# Mutations in a minibinder modeled against the toxin RelE

The starting design was an 85-residue helical minibinder, set against a largely helical surface of the addiction module toxin RelE from unclassified Spirochaetota.

Target: MSKLKYNIFYSDEVFSHLLSIDKKYWPQIKHKIIEQLIHEPDTETRNRKPLSNPPIDDRWELRFGPQNCFRVFYKIDYHNNEVLILAIGVKIKEKLYIGKKEIKL

Starting design: MRERLVAEALRRVRRFLKEGRALEALAAFIMKHYFNTDDADEFLEAILRALEEARPELAGDPSYREALEEVREIRDEAERQRRRR

This is the structural model for those sequences.
Amino acid sequence: MSKLKYNIFYSDEVFSHLLSIDKKYWPQIKHKIIEQLIHEPDTETRNRKPLSNPPIDDRWELRFGPQNCFRVFYKIDYHNNEVLILAIGVKIKEKLYIGKKEIKL
Amino acid sequence: MRERLVAEALRRVRRFLKEGRALEALAAFIMKHYFNTDDADEFLEAILRALEEARPELAGDPSYREALEEVREIRDEAERQRRRR
Repeated sequence: MSKLKYNIFYSDEVFSHLLSIDKKYWPQIKHKIIEQLIHEPDTETRNRKPLSNPPIDDRWELRFGPQNCFRVFYKIDYHNNEVLILAIGVKIKEKLYIGKKEIKL
Repeated sequence: MRERLVAEALRRVRRFLKEGRALEALAAFIMKHYFNTDDADEFLEAILRALEEARPELAGDPSYREALEEVREIRDEAERQRRRR
């Protein structure tokens, strides 16, 4: 019953990323972030993956939504039990967009 | 300071609508507060109340109807997310 609980924070640039996403998805995005990241943000599951290559930071991604298109990039601060949301993007035809910019994977 | 946040939201919505400001500015304000507050439902209700109170002034403006419909859609989706278990 006593599971570790993380506090979730959003970097300011995330809100510019969300402006490019249809607002009908905002409650789903918020709900999924809280649901998936409040207790076990660092457990690899179908939805949560560490970023690959040698990890320089504790960086992860959360995948969800219609056709698995939403990507939430986050960093874990274990010292303070915090999750910082760094970016929110949409994957379209194998290409990742954060805001209106394509991000090279 | 949740009551303070709700009062500020009402004040900003009324100002935006009275000035005829672009809905994008209101949407950005809504999104930032919606994601950053534990009282998201209270915030959405404050926005809806402010829009309803402005109806006599703005009912003939297509931007008003569009703004009201958008906020209602966000609130309805937020309620659907809460009802899932």

All structures were modeled, and the effects on binding are estimates untested by experiment.

From binder helix 2, Met31 and Phe35 covered a hydrophobic patch around target Leu18 and Trp26, while Tyr34 and loop residue Thr37 made backbone hydrogen bonds with target Lys30. From helix 4, Ile74, Glu77, Ala78 and Gln81 surrounded target Pro27, and Glu70 formed a salt bridge with target Lys23. Each design was built on, and compared with, the best so far, called the template.

## 1. Ala40 to Pro and Gln81 to Leu

This variant was predicted to gain affinity and became the template. Pro40, in helix 3, rested against target Lys30, which alanine had only grazed, and Phe35 gained a backbone hydrogen bond to that lysine. Leu81 gave up the hydrogen bond to target His31 but stayed against target Pro27 and Gln28. Added nonpolar packing at either site may have helped.

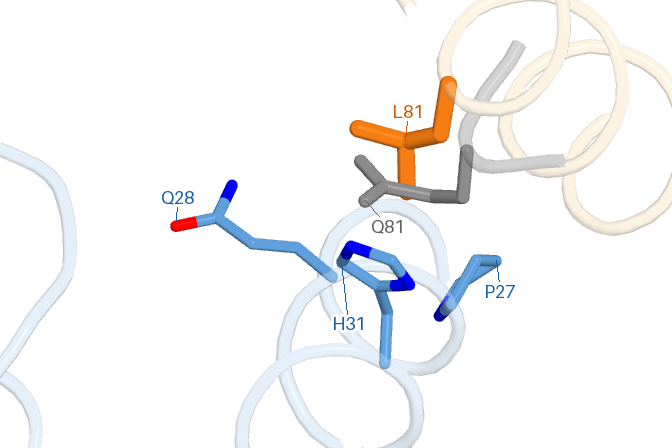
Gln81 (gray) to Leu (orange), with target Pro27, Gln28 and His31 (blue). Each close-up shows one of several predicted models, with close polar atoms joined by dashes; the text follows the consensus of the predictions, so the two can differ.

## 2. Thr37 to Val and Ala78 to Val

Against the template, this variant was predicted to bind far more weakly. Val37 kept the backbone bond to target Lys30 and Val78 still met target Pro27, although Pro40 left Lys30. These modest changes did not explain so large a drop.

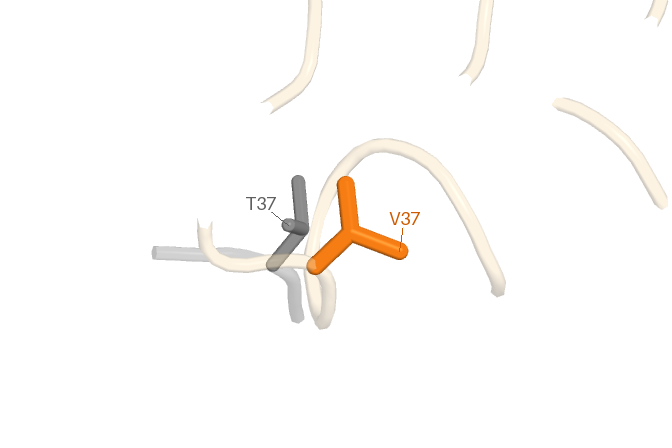
Thr37 to Val, with no target residue near enough to draw.

## 3. Phe35 to Leu and Leu81 to Arg

The complex was predicted to be much looser, and no reliable pose emerged. Phe35 had reached target Tyr10, Leu18, Trp26, Ile29 and Lys30, a span leucine may be too small to fill. Arginine also put a charge where Leu81 had covered target Pro27.

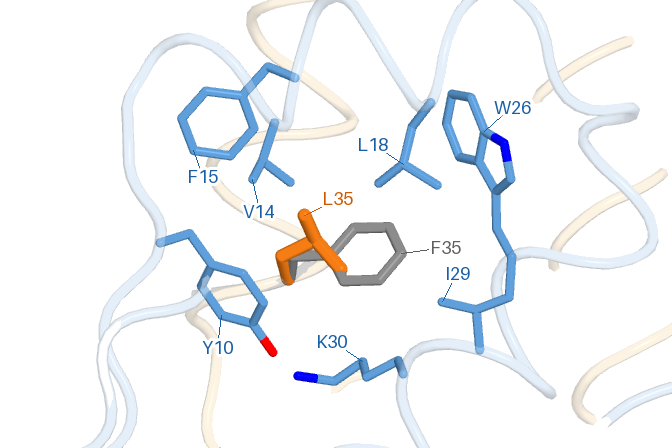
Phe35 to Leu, with target residues including Tyr10, Leu18 and Trp26.

## 4. Phe35 to Thr and Ile74 to Tyr

This binder was predicted to underperform the template badly and could not be placed with confidence. Small, polar threonine presumably left the hydrophobic patch exposed, while tyrosine may have crowded the spot where Ile74 had met target Lys23, Trp26 and Pro27.

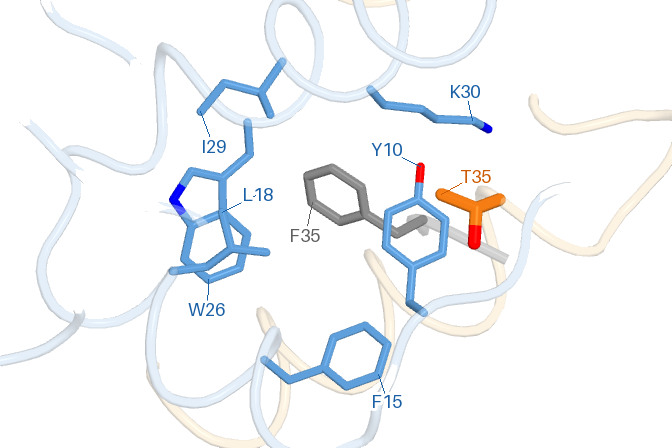
Phe35 to Thr, with target residues including Tyr10, Trp26 and Ile29.

## 5. Met31 to Ala and Arg85 to Gln

This form was predicted to grip the target far more tightly and became the template. Ala31 kept target Phe15 and Trp26 but released Leu18 and Leu19, and terminal Gln85 only brushed target His31, where arginine had rested. The gain thus came with less contact. A small residue at 31 may have let helix 2 seat more comfortably, though neither mutation was tested alone.

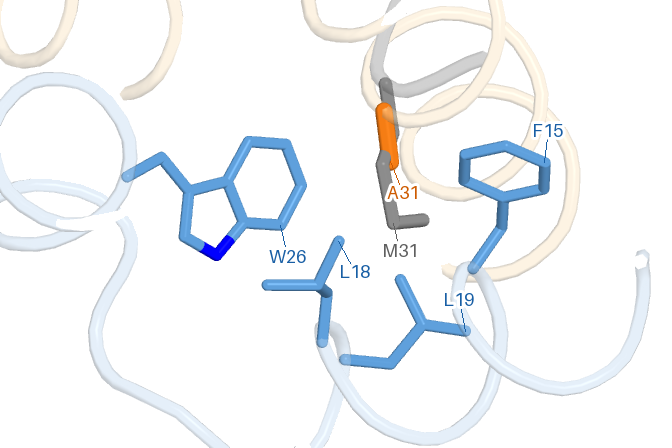
Met31 to Ala, with target Phe15, Leu18, Leu19 and Trp26.

## 6. Ala28 to Leu and Asn36 to Thr

Predicted affinity stayed about level, and the template was retained. In helix 2, Leu28 reached target Phe15, Ser16 and Leu19, and Thr36 settled against Phe15. Both replaced glancing contacts, yet the extra packing brought no net benefit.

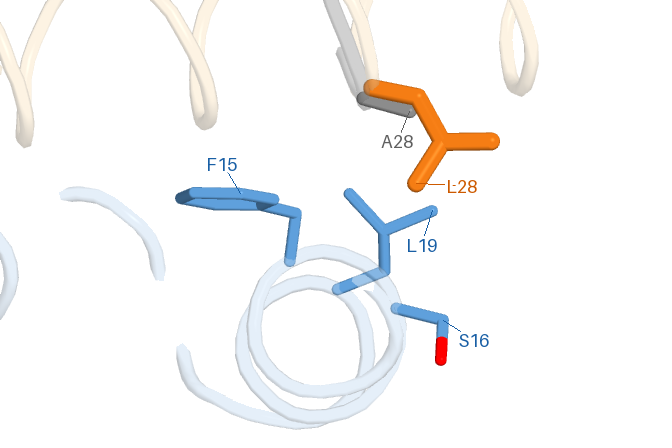
Ala28 to Leu, with target Phe15, Ser16 and Leu19.

## 7. Ala31 to Val and Phe35 to Leu

This variant was expected to bind more weakly than the template. Val31 regained target Leu18 and Leu19. Leu35 held target Tyr10 and Leu18 and added Phe15, but no longer packed against Trp26, Ile29 or Lys30, suggesting that the aromatic ring's reach mattered.

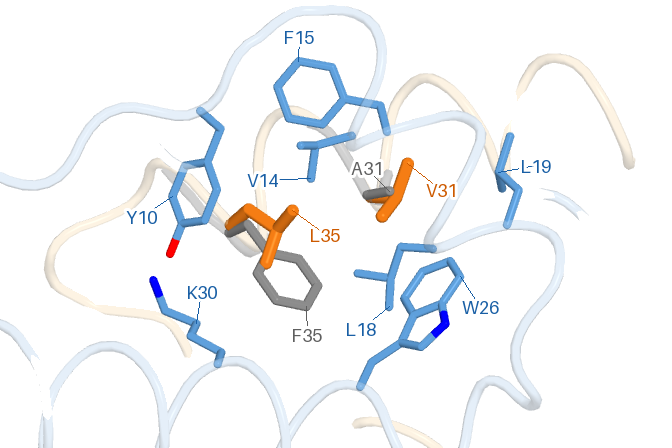
Ala31 to Val and Phe35 to Leu, with target residues including Phe15, Leu18 and Trp26.

## 8. Ala78 to Leu and Leu81 to Arg

The modeled complex was much looser. Both new side chains touched target Pro27, but position 81 lost target His31. Elsewhere, Phe35 lost its hydrogen bond to target Lys30, Pro40 left that residue, and Glu70 stopped packing against target Lys23. Added bulk around the proline may have shifted the binder.

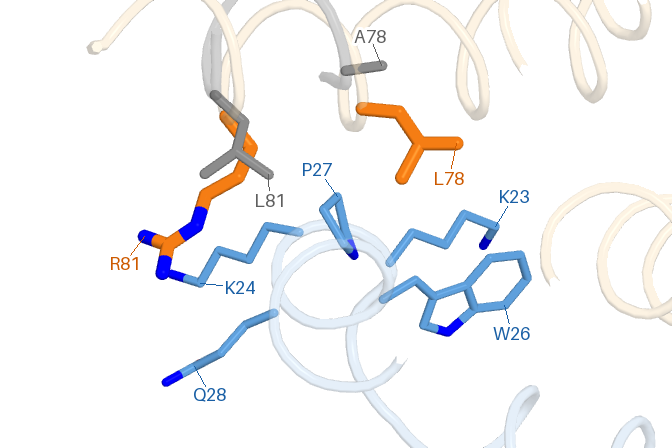
Ala78 to Leu and Leu81 to Arg near target Trp26, Pro27 and Gln28, with the old binder overlaid on the new pose.

## 9. Val6 to Arg and Leu51 to Phe

This binder was predicted to roughly match the template, which was kept. Neither position, in helices 1 and 3, steadily touched the target before or after. Leu81 traded target His31 for Gln28, and Pro40 left target Lys30.

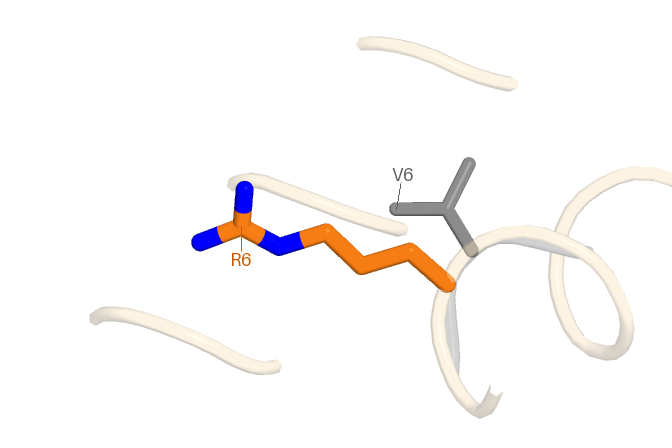
Val6 to Arg, with no target residue close enough to show.

## 10. Arg75 to Tyr and Ala78 to Thr

This form was predicted to grip more tightly and became the template. Position 75 made no steady target contact, and Thr78 only skimmed target Pro27. The Phe35 hydrogen bond and Pro40 contact with target Lys30 disappeared, as did Glu73's packing against target Lys24. The contacts did not account for the gain. Since threonine and valine are similar in size, bulk at 78 was also unlikely to explain design 2 alone.

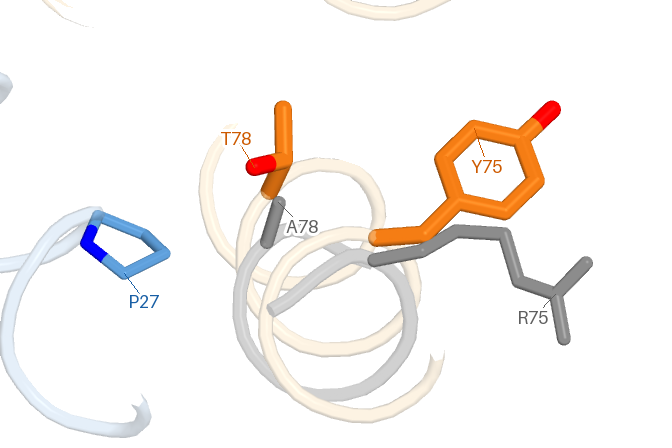
Arg75 to Tyr and Ala78 to Thr, with target Pro27.

## 11. Ala28 to Leu and Tyr64 to Val

This variant was predicted to lose much affinity. Leu28 lay against target Phe15 and Leu19, whereas alanine had barely reached Leu19. Position 64 had no steady target contact, so any cost of removing its ring was probably indirect, perhaps through poorer support of helix 4.

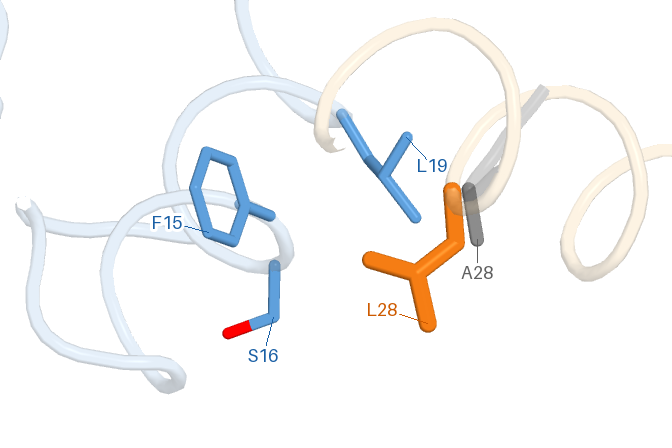
Ala28 to Leu beside target Phe15, Ser16 and Leu19.

## 12. Leu5 to Ile and Ala28 to Leu

Relative to the template, predicted binding was weaker. Position 5 stayed off the interface, Leu28 again met target Phe15 and Leu19, and binder Glu24 joined it against Leu19. The added contacts offered no clear reason for the loss.

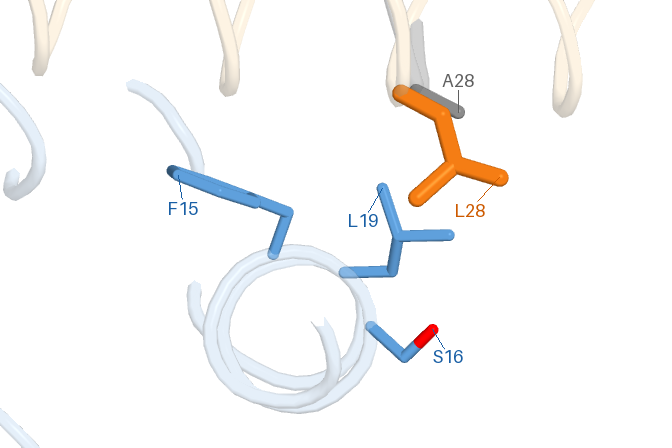
Ala28 to Leu, shown with target Phe15, Ser16 and Leu19.

## 13. Val6 to Arg and Ala28 to Leu

The complex was computed to be looser. Leu28 made the same contacts, and Glu73 returned to target Lys24. Arg6 remained clear of the target and had been tolerated in design 9, which tentatively implicated Leu28, although its pairing in design 6 had been neutral.

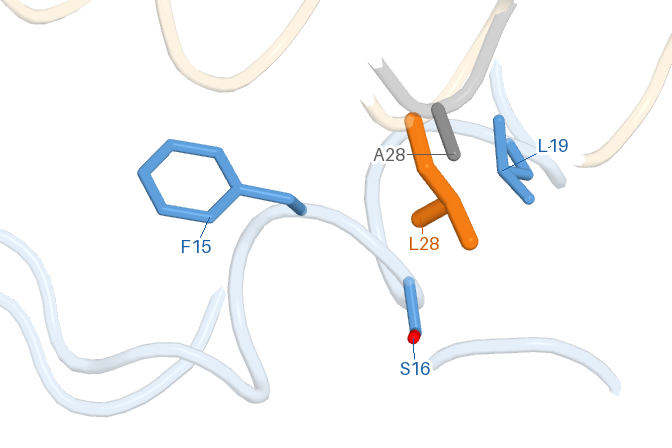
Ala28 to Leu near target Phe15, Ser16 and Leu19.

## 14. Ala54 to Ser and Arg82 to Glu

This binder was expected to underperform the template. Neither site steadily contacted the target, and Glu73 regained target Lys24, leaving the loss unexplained. Serine's lower helix propensity or the charge reversal could have contributed.

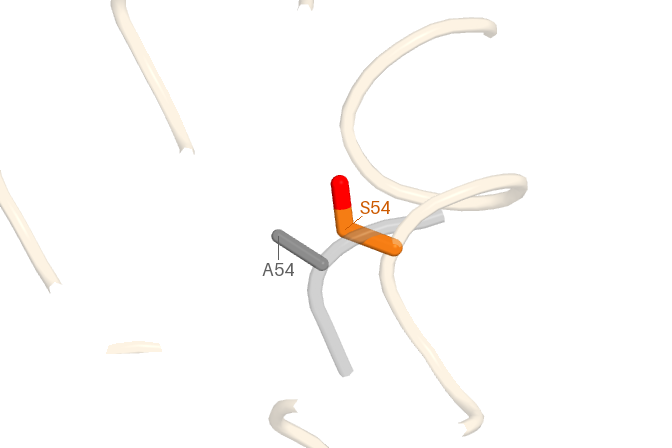
Ala54 to Ser, with no target residue within drawing range.

## 15. Ala27 to Arg and Phe35 to Lys

This form was predicted to grip far less tightly, with no dependable pose. Lysine brought a charge to the hydrophobic patch. Arginine, replacing a helix 2 alanine that had skirted target Leu19, Lys23 and Trp26, may have added crowding and repulsion.

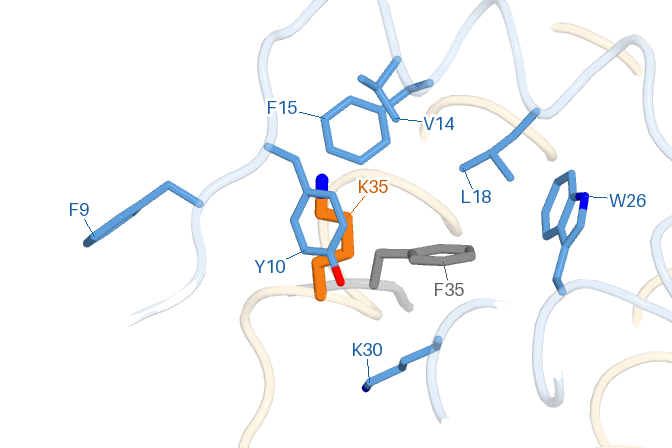
Phe35 to Lys overlaid on the earlier pose, with target residues including Tyr10, Leu18 and Trp26.

## 16. Tyr34 to Trp and Glu70 to Asp

This variant was predicted to lose affinity sharply. Trp34 preserved the contacts with target Pro27 and Lys30, Asp70 kept the salt bridge to target Lys23, and Glu77 gained target Lys24. The contacts gave no explanation, though a larger ring or shorter acid might have strained the fit.

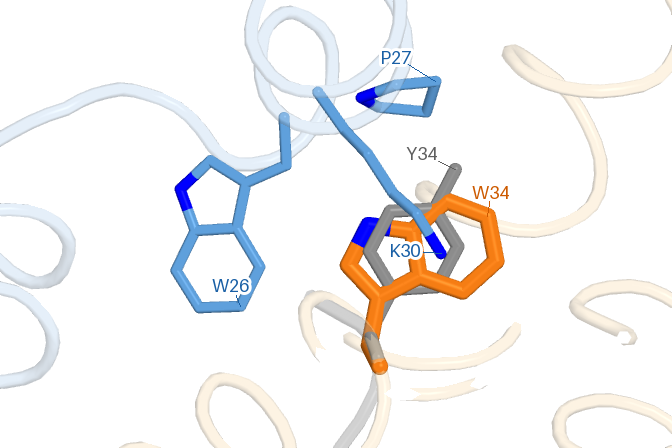
Tyr34 to Trp, with target Trp26, Pro27 and Lys30.

## 17. Ala31 to Leu and Ile74 to Gln

Predicted binding was far weaker than the template's. Leu31 added target Leu19, but Phe35 traded target Trp26 for Phe15. Polar Gln74 kept only target Trp26, losing Lys23 and Pro27, while Glu70 stopped packing against Lys23 and Leu81 left target His31. A new salt bridge from binder Lys32 to target Asp12 apparently could not offset the disrupted packing.

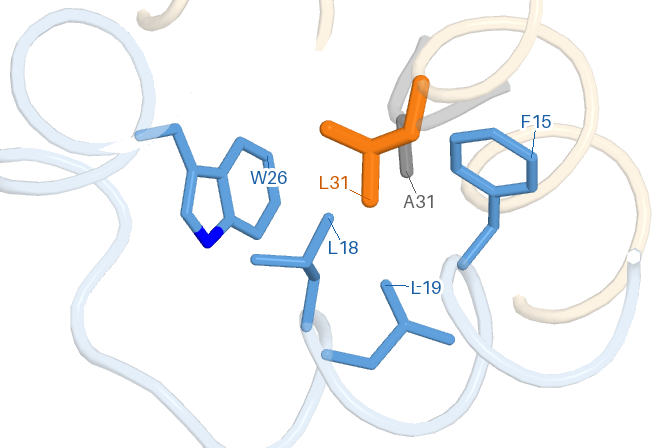
Ala31 to Leu, with target Phe15, Leu18, Leu19 and Trp26.

## The resulting binder

Design 10 was the best overall, with a confidently modeled interface and far stronger predicted binding than the start. It carried Met31 to Ala, Ala40 to Pro, Arg75 to Tyr, Ala78 to Thr, Gln81 to Leu and Arg85 to Gln.

Final sequence: MRERLVAEALRRVRRFLKEGRALEALAAFIAKHYFNTDDPDEFLEAILRALEEARPELAGDPSYREALEEVREIYDETERLRRRQ

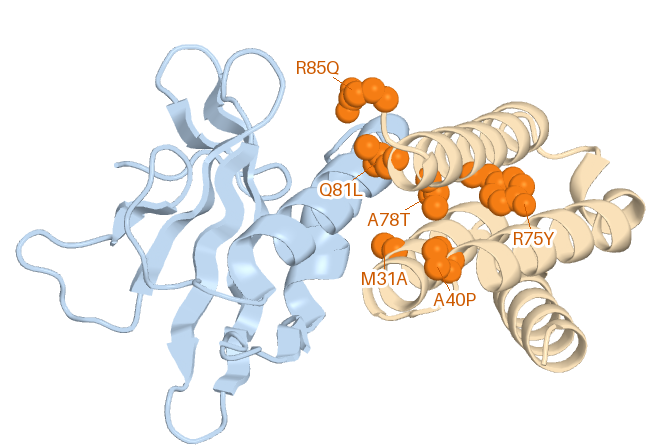
The final complex, with the target pale blue, the binder pale orange and the changed side chains as orange spheres.

## What the target wants

Because mutations came in pairs, preferences at single positions remain inferences. The predictions favored an aromatic Phe35 across target Tyr10, Leu18, Trp26 and Ile29, beside a small Ala31 against target Phe15 and Trp26. Around target Pro27, they favored aliphatic Ile74 and Leu81, with alanine or threonine at 78. The best design also kept the backbone bonds from Tyr34 and Thr37 to target Lys30, and the salt bridge from Glu70 to target Lys23.

The predictions argued against smaller or charged residues at 35, larger ones at 31, tyrosine or glutamine at 74, and arginine at 81. Even the conservative pairing of Trp34 with Asp70 fared poorly, and leucine at 28 never accompanied a gain. Overall, they favored a close fit around target Trp26 and Pro27 over simply adding contacts.